# Edits to a minibinder against Psychrobacter OsmC

Target, the putative stress-induced protein OsmC from Psychrobacter: MKTSSSTTTIKENPHDNIKSNLPSNLRTQAIHLQSNNRIITDAPTDNHGKGEAFSPTDLLATSLGSCILTIIGIKAEAMDIDISGTTAEVTKVMAAKPRRVSEIHVVVNFSKALDESTLKRL

Starting binder, 92 residues: QKKKEPNQMRIIIKEKGLDNADFVNDVQKALQVYHKADDEDDYFEVIDSNGDWSYYPEIRRDKEDGKHRDFVDVYGERDGKVYELFEIVIER

Predicted complex (target, then binder):
Amino acid sequence: MKTSSSTTTIKENPHDNIKSNLPSNLRTQAIHLQSNNRIITDAPTDNHGKGEAFSPTDLLATSLGSCILTIIGIKAEAMDIDISGTTAEVTKVMAAKPRRVSEIHVVVNFSKALDESTLKRL
Amino acid sequence: QKKKEPNQMRIIIKEKGLDNADFVNDVQKALQVYHKADDEDDYFEVIDSNGDWSYYPEIRRDKEDGKHRDFVDVYGERDGKVYELFEIVIER
């Protein structure tokens, strides 16, 4: 695949699949065009914002937390284990010079007790 | 101190110089390699190749104080030189 097709035209939406804008006050709105679902961002208080919504880097951390939950959910489903209600707590750690995400900590709290062998496989 | 329940998993990812966009994607690929590896695999597997760069995780499995702690150290290699990129620690 890496050496094969141009830009994965079969998988690629022929146009943009997300539209974003900057209406005002360092806030953005992103629209998932297929579903019309919307995400609002606000810059954090330590970077000229009011911290009243996810920051752009919060979305990066959140995407990883959601990816981890999805991977675990798929594995649990394959094992015929229902872990609906499992949560993830995501902590973003910023570094300076330059300003960047330097760490992401994810704590997964399973919705029920799992034995040691099951937990190891997830 | 809050007692950790046996039904928790902690994942800690520490960046070593990648920009944020590459960081998230490469972590996802490294986790895929980690989840494919079984208990006996202490090996590297190239997770991406972009131009002359190769990216590979090195998996190390440890058990301390009743906790299972796995380390996925991801390196980039170019022209025989190895650079540390990030580390994922998975604790159960």
């Amino acid at each position: 695949m890496k050496t094969s097709s141009s830009t994965t035209t079969i998988k690629e939406n022929p146009h943009d699949n997300i539209k974003s804008n900057l209406p005002s006050n360092l806030r953005t709105q992103a629209i998932h065009l297929q579903s019309n679902n919307r995400i609002i961002t606000d810059a954090p208080t330590d970077n000229h914002g009011k911290g009243e919504a996810f920051s752009p880097t919060d979305l990066l951390a959140t995407s990883l937390g959601s990816c981890i939950l999805t991977i675990i959910g798929i594995k649990a489903e394959a094992m015929d284990i229902d872990i609906s209600g499992t949560t993830a707590e995501v902590t973003k750690v910023m570094a300076a010079k330059p300003r960047r995400v330097s760490e992401i900590h994810v704590v997964v709290n399973f919705s029920k007790a799992l034995d040691e062998s099951t937990l190891k496989r997830l | 101190q809050k007692k950790k329940e046996p039904n928790q998993m902690r994942i800690i990812i520490k960046e070593k110089g990648l920009d944020n966009a590459d960081f998230v994607n490469d972590v996802q690929k490294a986790l895929q390699v980690y989840h494919k590896a079984d208990d006996e695999d202490d090996y590297f597997e190239v997770i991406d190749s972009n131009g002359d760069w190769s990216y590979y995780p090195e998996i190390r499995r440890d058990k301390e104080d009743g906790k299972h702690r796995d380390f996925v150290d991801v390196y980039g290699e170019r022209d025989g030189k190895v650079y540390e990129l990030f580390e994922i620690v998975i604790e159960r």

The site combines a target strand, R100 to N109, with a largely hydrophobic helical face that includes target L60, L64, I68 and I71. The binder's first strand pairs with the target strand through backbone hydrogen bonds, and its first helix lies against the helical face. Binder loop residues reach another target segment, E116 to L122.

All structures and outcomes described here are a structural model's predictions, plausible but unverified by experiment. Each mutant is made from, and compared with, the best binder so far, called the reference.

## 1. N7I+Q28F

Binder N7, just ahead of the first strand, forms a backbone hydrogen bond with target F110, while Q28 in the first helix rests against target C67. Predicted binding strength for this mutant seems lower than for the reference.

I7 keeps the backbone bond and adds contact with target F110, A113, L114 and L119, and F28 touches target I71 as well as C67. The added hydrophobic contact does not explain the decline, and neither edit is kept.

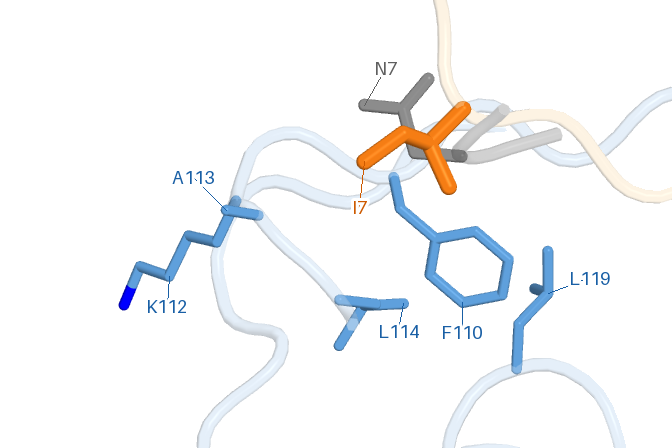
N7I beside target F110, A113, L114 and L119, with the old side chain gray, the new one orange and target residues blue. Each close-up shows one of several predicted models, with close polar atoms joined by dashes; the description keeps to bonds found in a majority of the models.

## 2. Q8T+Q28L

Binder Q8 lies against target V107 and N109 and hydrogen-bonds to the latter, while binder Q28 touches target C67. The predicted effect is a much looser hold on the target.

The model cannot place this mutant reliably, and it is dropped. Threonine may be too short to reach target N109, and leucine has no polar group, but the two effects cannot be separated.

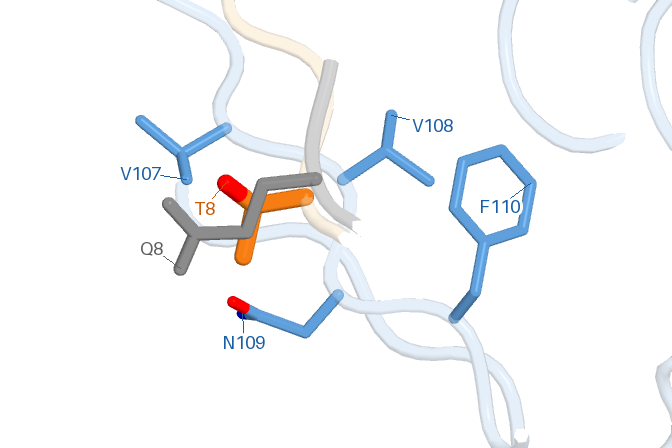
Q8T beside target V107 to F110.

## 3. R10Q+E15K+L31Q+H35Q

On the binder strand, R10 touches target V107 and E15 forms a salt bridge with target R100. On the binder helix, L31 meets target I68, and H35 contacts target I71, K75 and L122. With these edits, the complex is predicted to form far less readily.

No dependable arrangement emerges, and the reference stands. A positive charge beside target R100 and a polar group against target I68 are both plausible causes.

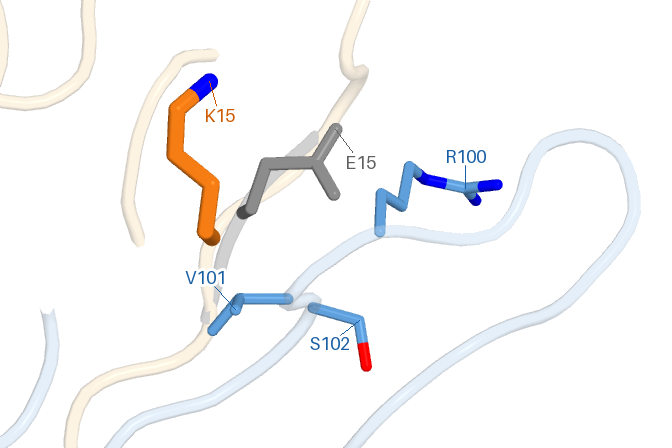
E15K, overlaid on the reference pose, near target R100, V101 and S102.

## 4. I13L+F23Q+L31K+D48H

Binder I13, F23 and L31 rest against target L64, I104 and I68 respectively, while D48 in the binder's second strand makes no lasting contact. The model marks this mutant as probably a worse binder.

L13 preserves the strand contacts, but Q23 and K31 disengage, and binder V24, V27 and Q28 lose their contacts too. Polar side chains on this hydrophobic face probably loosen the whole helix. The edits are discarded.

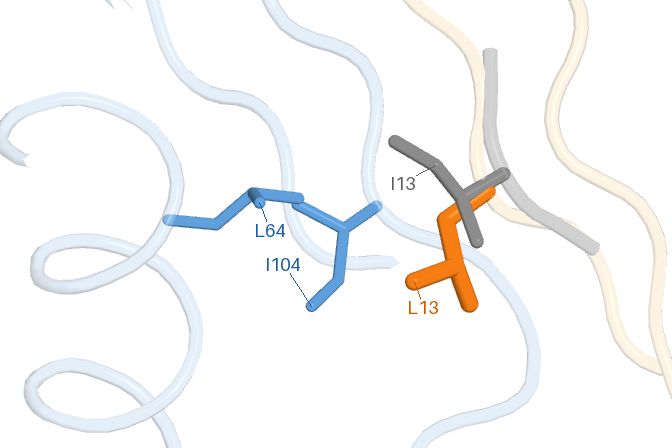
I13L beside target L64 and I104.

## 5. N20D+F23Y

Both edits fall in the binder's first helix, where N20 has no persistent partner and F23 touches target I104. Predicted binding with N20D+F23Y improves, and the mutant becomes the reference.

Neither new side chain holds a stable contact, and binder V24 loses touch with target L60. The contacts therefore leave the gain unexplained.

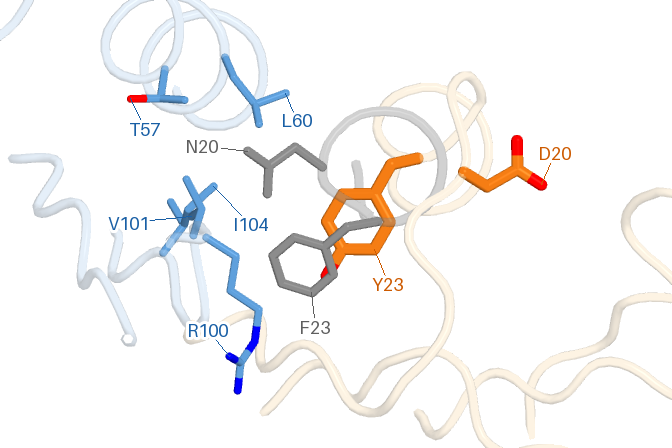
N20D+F23Y with target T57, L60, R100, V101 and I104.

## 6. N7G+I12V+I13A+H35W

Binder N7 and I13 hydrogen-bond to the backbones of target F110 and I104 respectively, and binder I12 touches target H105. Binder H35 meets target I71 and K75 and bonds to the backbone of target L122. Computed binding strength seems higher than for the reference, so all four edits are carried forward.

W35 lies on target I71 and I72, a hydrophobic patch that plausibly suits its larger ring. G7 adds a backbone bond to target K112, while V12 and A13 retain the existing contacts. Binder P6, M9 and Y23 gain contacts, and binder V24, Q28 and L31 lose some. No single edit can be credited.

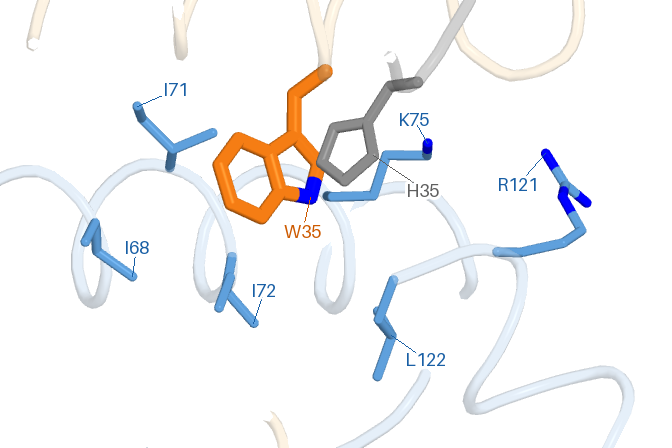
H35W among target I68, I71, I72, K75 and L122.

## 7. Q28I

In the reference, binder Q28 hydrogen-bonds to target S63 and touches target C67. The modelled hold with Q28I is looser, so glutamine stays.

Isoleucine keeps the contact with target C67 but cannot form the hydrogen bond. This position appears to prefer a polar side chain, which also fits the earlier mutants containing Q28F and Q28L.

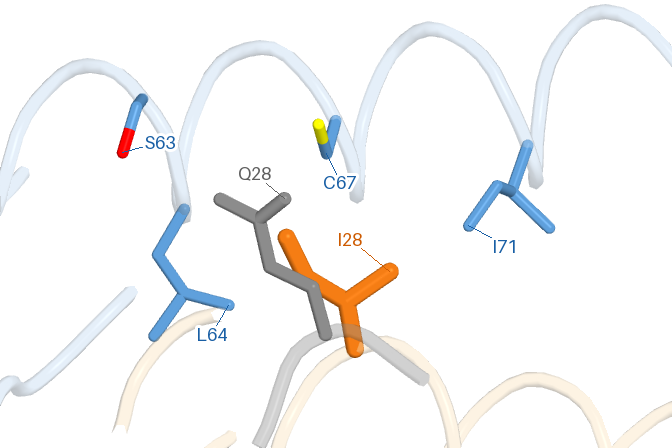
Q28I facing target S63, L64, C67 and I71.

## 8. V12N+E45R+S49L

Binder V12 lies against target H105, whereas binder E45, in a loop, and S49, in the second strand, have no regular target partner. The complex is expected to form less readily with these edits, and they are not kept.

N12 still touches target H105 and adds a hydrogen bond to it, while R45 and L49 remain unengaged. Asparagine favors strands less than valine does, which may outweigh the new bond, although the other edits could act through the binder's fold.

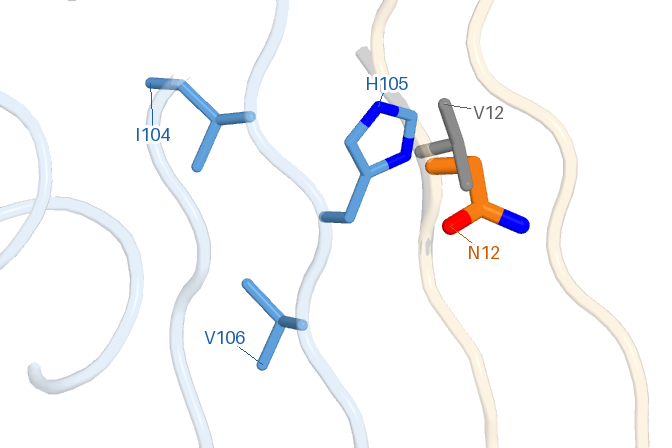
V12N beside target I104, H105 and V106.

## 9. A13L+K14Y+V24A+H68N

Binder A13 pairs with the backbone of target I104, and binder K14 forms a salt bridge with target E103. Binder V24 only grazes target L60 and S63, and binder H68 has no lasting contact. By prediction, this is probably a much worse binder, and it is set aside.

L13 adds side-chain contact with target L64 and I104, and N68 reaches target K120, but Y14 loses the salt bridge. Binder E15 and Y23 also lose contacts along target R100 to S102. The missing charge, or crowding by leucine, may unsettle this end of the strand.

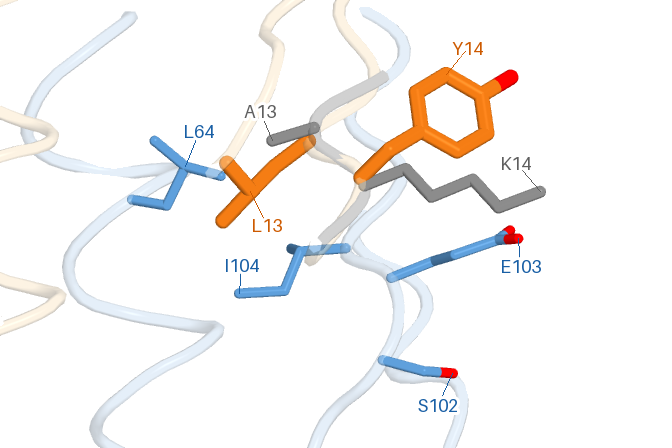
A13L+K14Y with target L64, S102, E103 and I104.

## 10. I11L

Binder I11, midway along the first strand, touches target I68 and pairs with the backbone of target V106. Predicted binding with I11L worsens, and isoleucine is retained.

Leucine keeps both interactions, but nearby binder M9 loses contact with target F110. The β-branched shape of isoleucine may help hold the strand and its neighboring side chains in place.

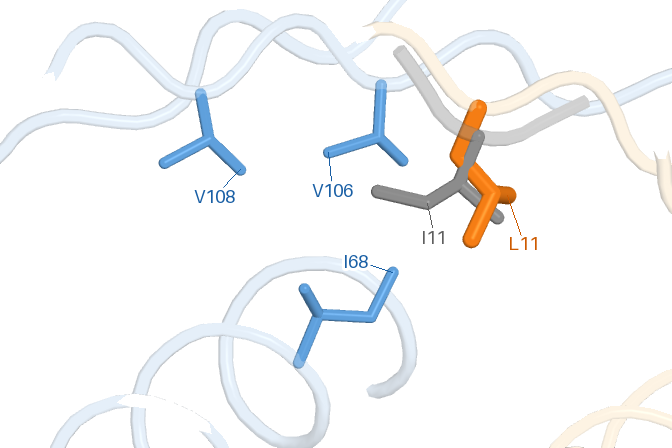
I11L near target I68, V106 and V108.

## 11. R10E+D19Y+Y23R+L31R

Binder R10 touches target V107, and binder D19 forms a salt bridge with target R100. On the binder helix, Y23 engages target V101 to I104, and L31 meets target I68. Modelled binding strength seems far lower than for the reference, which is unchanged.

The mutant has no reliable placement. Arginines at positions 23 and 31 would press charge against hydrophobic target surface, a likely cost that echoes mutant 4, though the other edits may contribute.

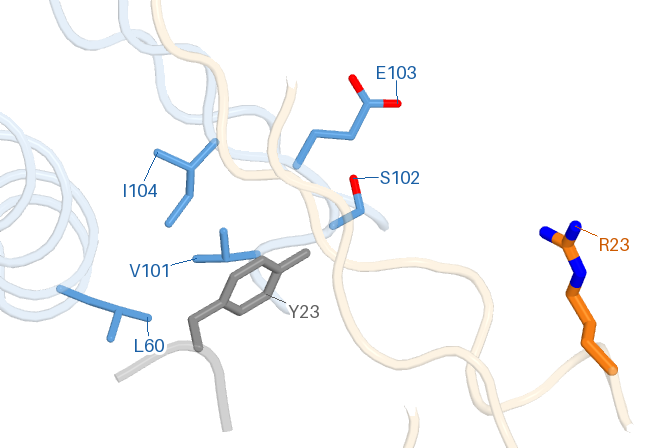
Y23R, overlaid on the reference pose, near target L60 and V101 to I104.

## 12. K14R+E45L+V46Y

Binder K14 pairs its charge with target E103, while binder loop residues E45 and V46 make no consistent contact. The computed effect is a looser hold, and the edits are dropped.

R14 preserves the salt bridge and the loop stays unengaged, but binder Y23 loses contact with target V101. The cost may be indirect, and the contacts do not identify its source.

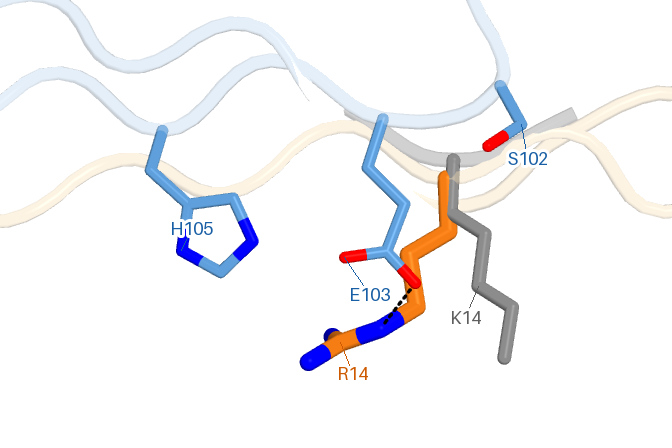
K14R beside target S102, E103 and H105.

## 13. E45M+H68E+R92E

The binder's terminal R92 lies along target L119 and K120 and hydrogen-bonds to the backbones of target L119 and L122. Binder E45 and H68 lack stable partners in the reference. With these edits, the complex is predicted to form much less readily.

The model finds no trustworthy bound arrangement, so the reference stands. Glutamate cannot donate hydrogen bonds to backbone carbonyls as arginine does, making R92E a plausible cause. H68E might also place like charge near target E116.

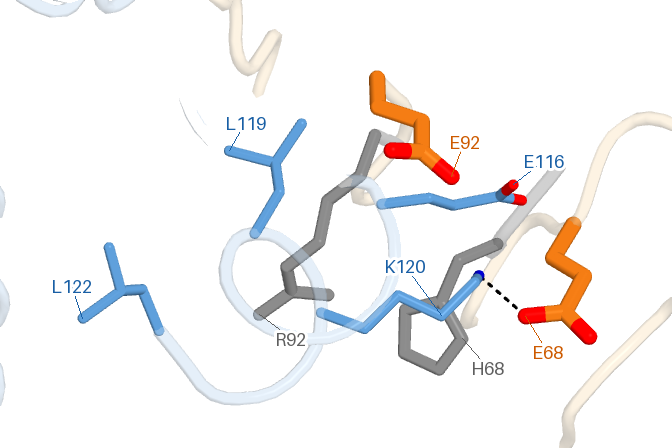
H68E+R92E with target E116, L119, K120 and L122.

## 14. R92M

This edit changes only binder R92, which touches target L119 and K120 and bonds to the nearby target backbone. The model rates the mutant as probably a far worse binder, and arginine stays.

Methionine still lies against both target residues but loses the hydrogen bonds. The bonds from binder G7 to target K112 and from binder Q28 to target S63 also disappear. Arginine's charged tip thus appears to provide an anchor that a long nonpolar chain cannot replace.

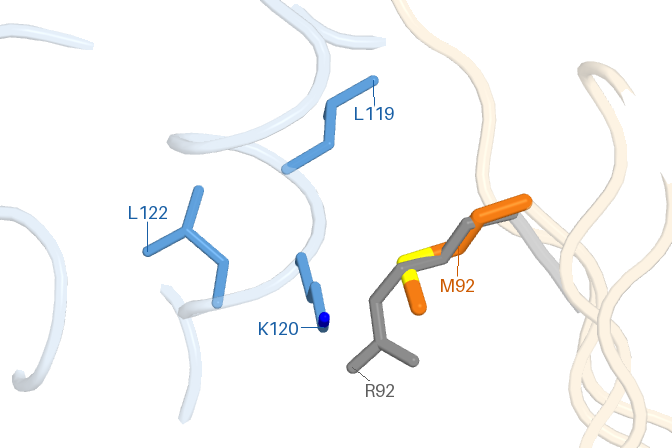
R92M beside target L119, K120 and L122.

## 15. R10V

Binder R10 sits in the first strand, against target V107. Predicted binding with R10V improves, and this mutant becomes the reference.

Valine keeps that contact, while binder P6 and G7 lose theirs around target F110 and K112. A β-branched, hydrophobic residue probably suits both the strand and the target valine opposite, although no new contact accounts for the gain.

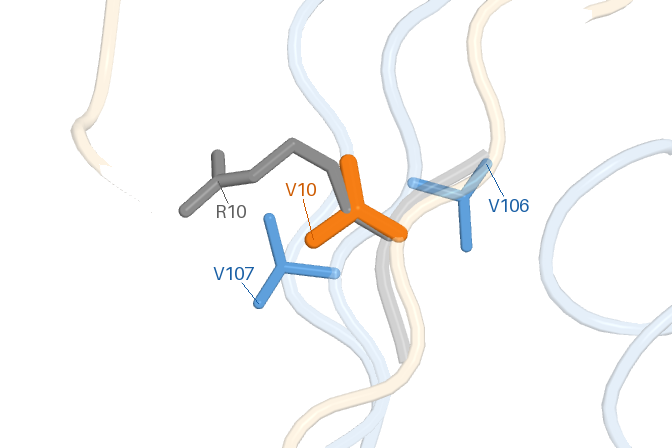
R10V opposite target V106 and V107.

## 16. K2D

K2, in the binder's N-terminal loop, forms a salt bridge with target E89. Predicted binding strength for K2D seems lower than for the reference, so lysine is retained.

Aspartate finds no lasting partner and may be repelled by target E89. Binder P6 and G7 regain their contacts around target F110 and K112, apparently without compensating.

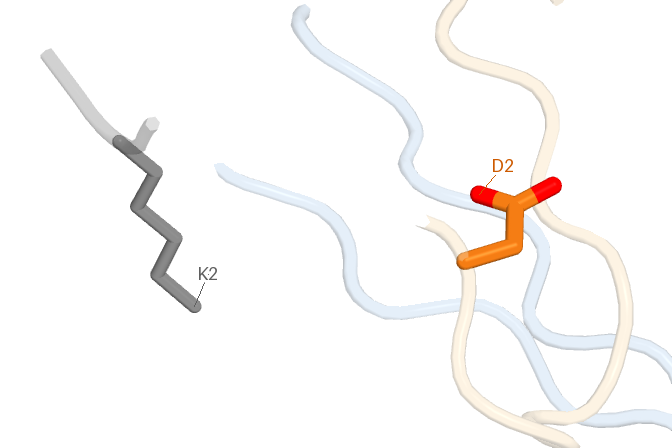
K2D, with the reference binder overlaid on the mutant's pose and no target residue near enough to draw.

## 17. E15N+Y23F+K67D

Binder E15 forms a salt bridge with target R100 and pairs with target S102. Binder Y23 touches target L60, V101 and I104 and hydrogen-bonds to the target strand's backbone, while binder loop residue K67 is unengaged. The predicted effect is a tighter hold, and the edits are kept.

N15 trades the salt bridge for a hydrogen bond to the backbone of target V101 and still pairs with target S102. F23 retains only its contact with target V101 and I104. Binder D20 now settles against target R100 and V101, bonding to the latter's backbone. The smaller side chains may let this corner fit more closely, but no edit is tested alone.

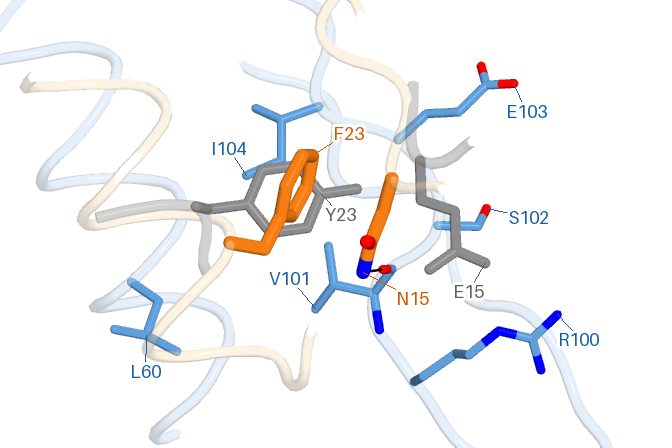
E15N+Y23F with target L60 and R100 to I104.

## The resulting design

Mutant 17 is the best design overall: QKKKEPGQMVIVAKNKGLDDADFVNDVQKALQVYWKADDEDDYFEVIDSNGDWSYYPEIRRDKEDGDHRDFVDVYGERDGKVYELFEIVIER

It carries N7G+R10V+I12V+I13A+E15N+N20D+H35W+K67D, with position 23 back at its original phenylalanine. It is predicted to bind far better than the starting design, and its interface is modelled with confidence.

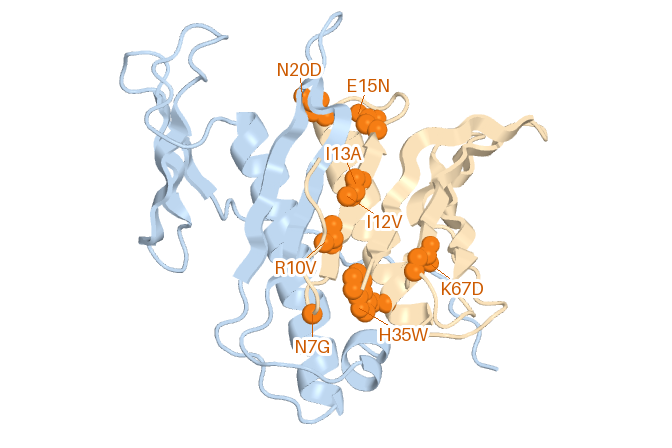
The whole final complex, with the target pale blue, the binder pale orange and side chains that differ from the start as orange spheres.

## What this target wants from a binder

The predictions favor a binder strand, positions 9 to 15, paired with the backbone of target S102 to V108. Single edits support β-branched residues at binder positions 10 and 11, valine over arginine and isoleucine over leucine. Binder M9 supplies hydrophobic contact with target I72, F110 and L122. Binder V12, a small A13, K14 opposite target E103, and N15 are supported only by combined edits.

On the binder helix, the favored face is hydrophobic, with an aromatic ring at 23, leucine at 31 and tryptophan at 35, again on evidence from combined edits. Binder Q28 is a polar exception that hydrogen-bonds to target S63. At the binder's ends, the predictions favor K2 over aspartate and strongly favor R92, which bonds to the backbones of target L119 and L122.

The predictions argue against glutamine or positive charge at binder positions 23 and 31, hydrophobic replacements at 28, and loss of the terminal arginine. Extra contact alone is a poor guide, since several mutants gain it and are still predicted to bind less well.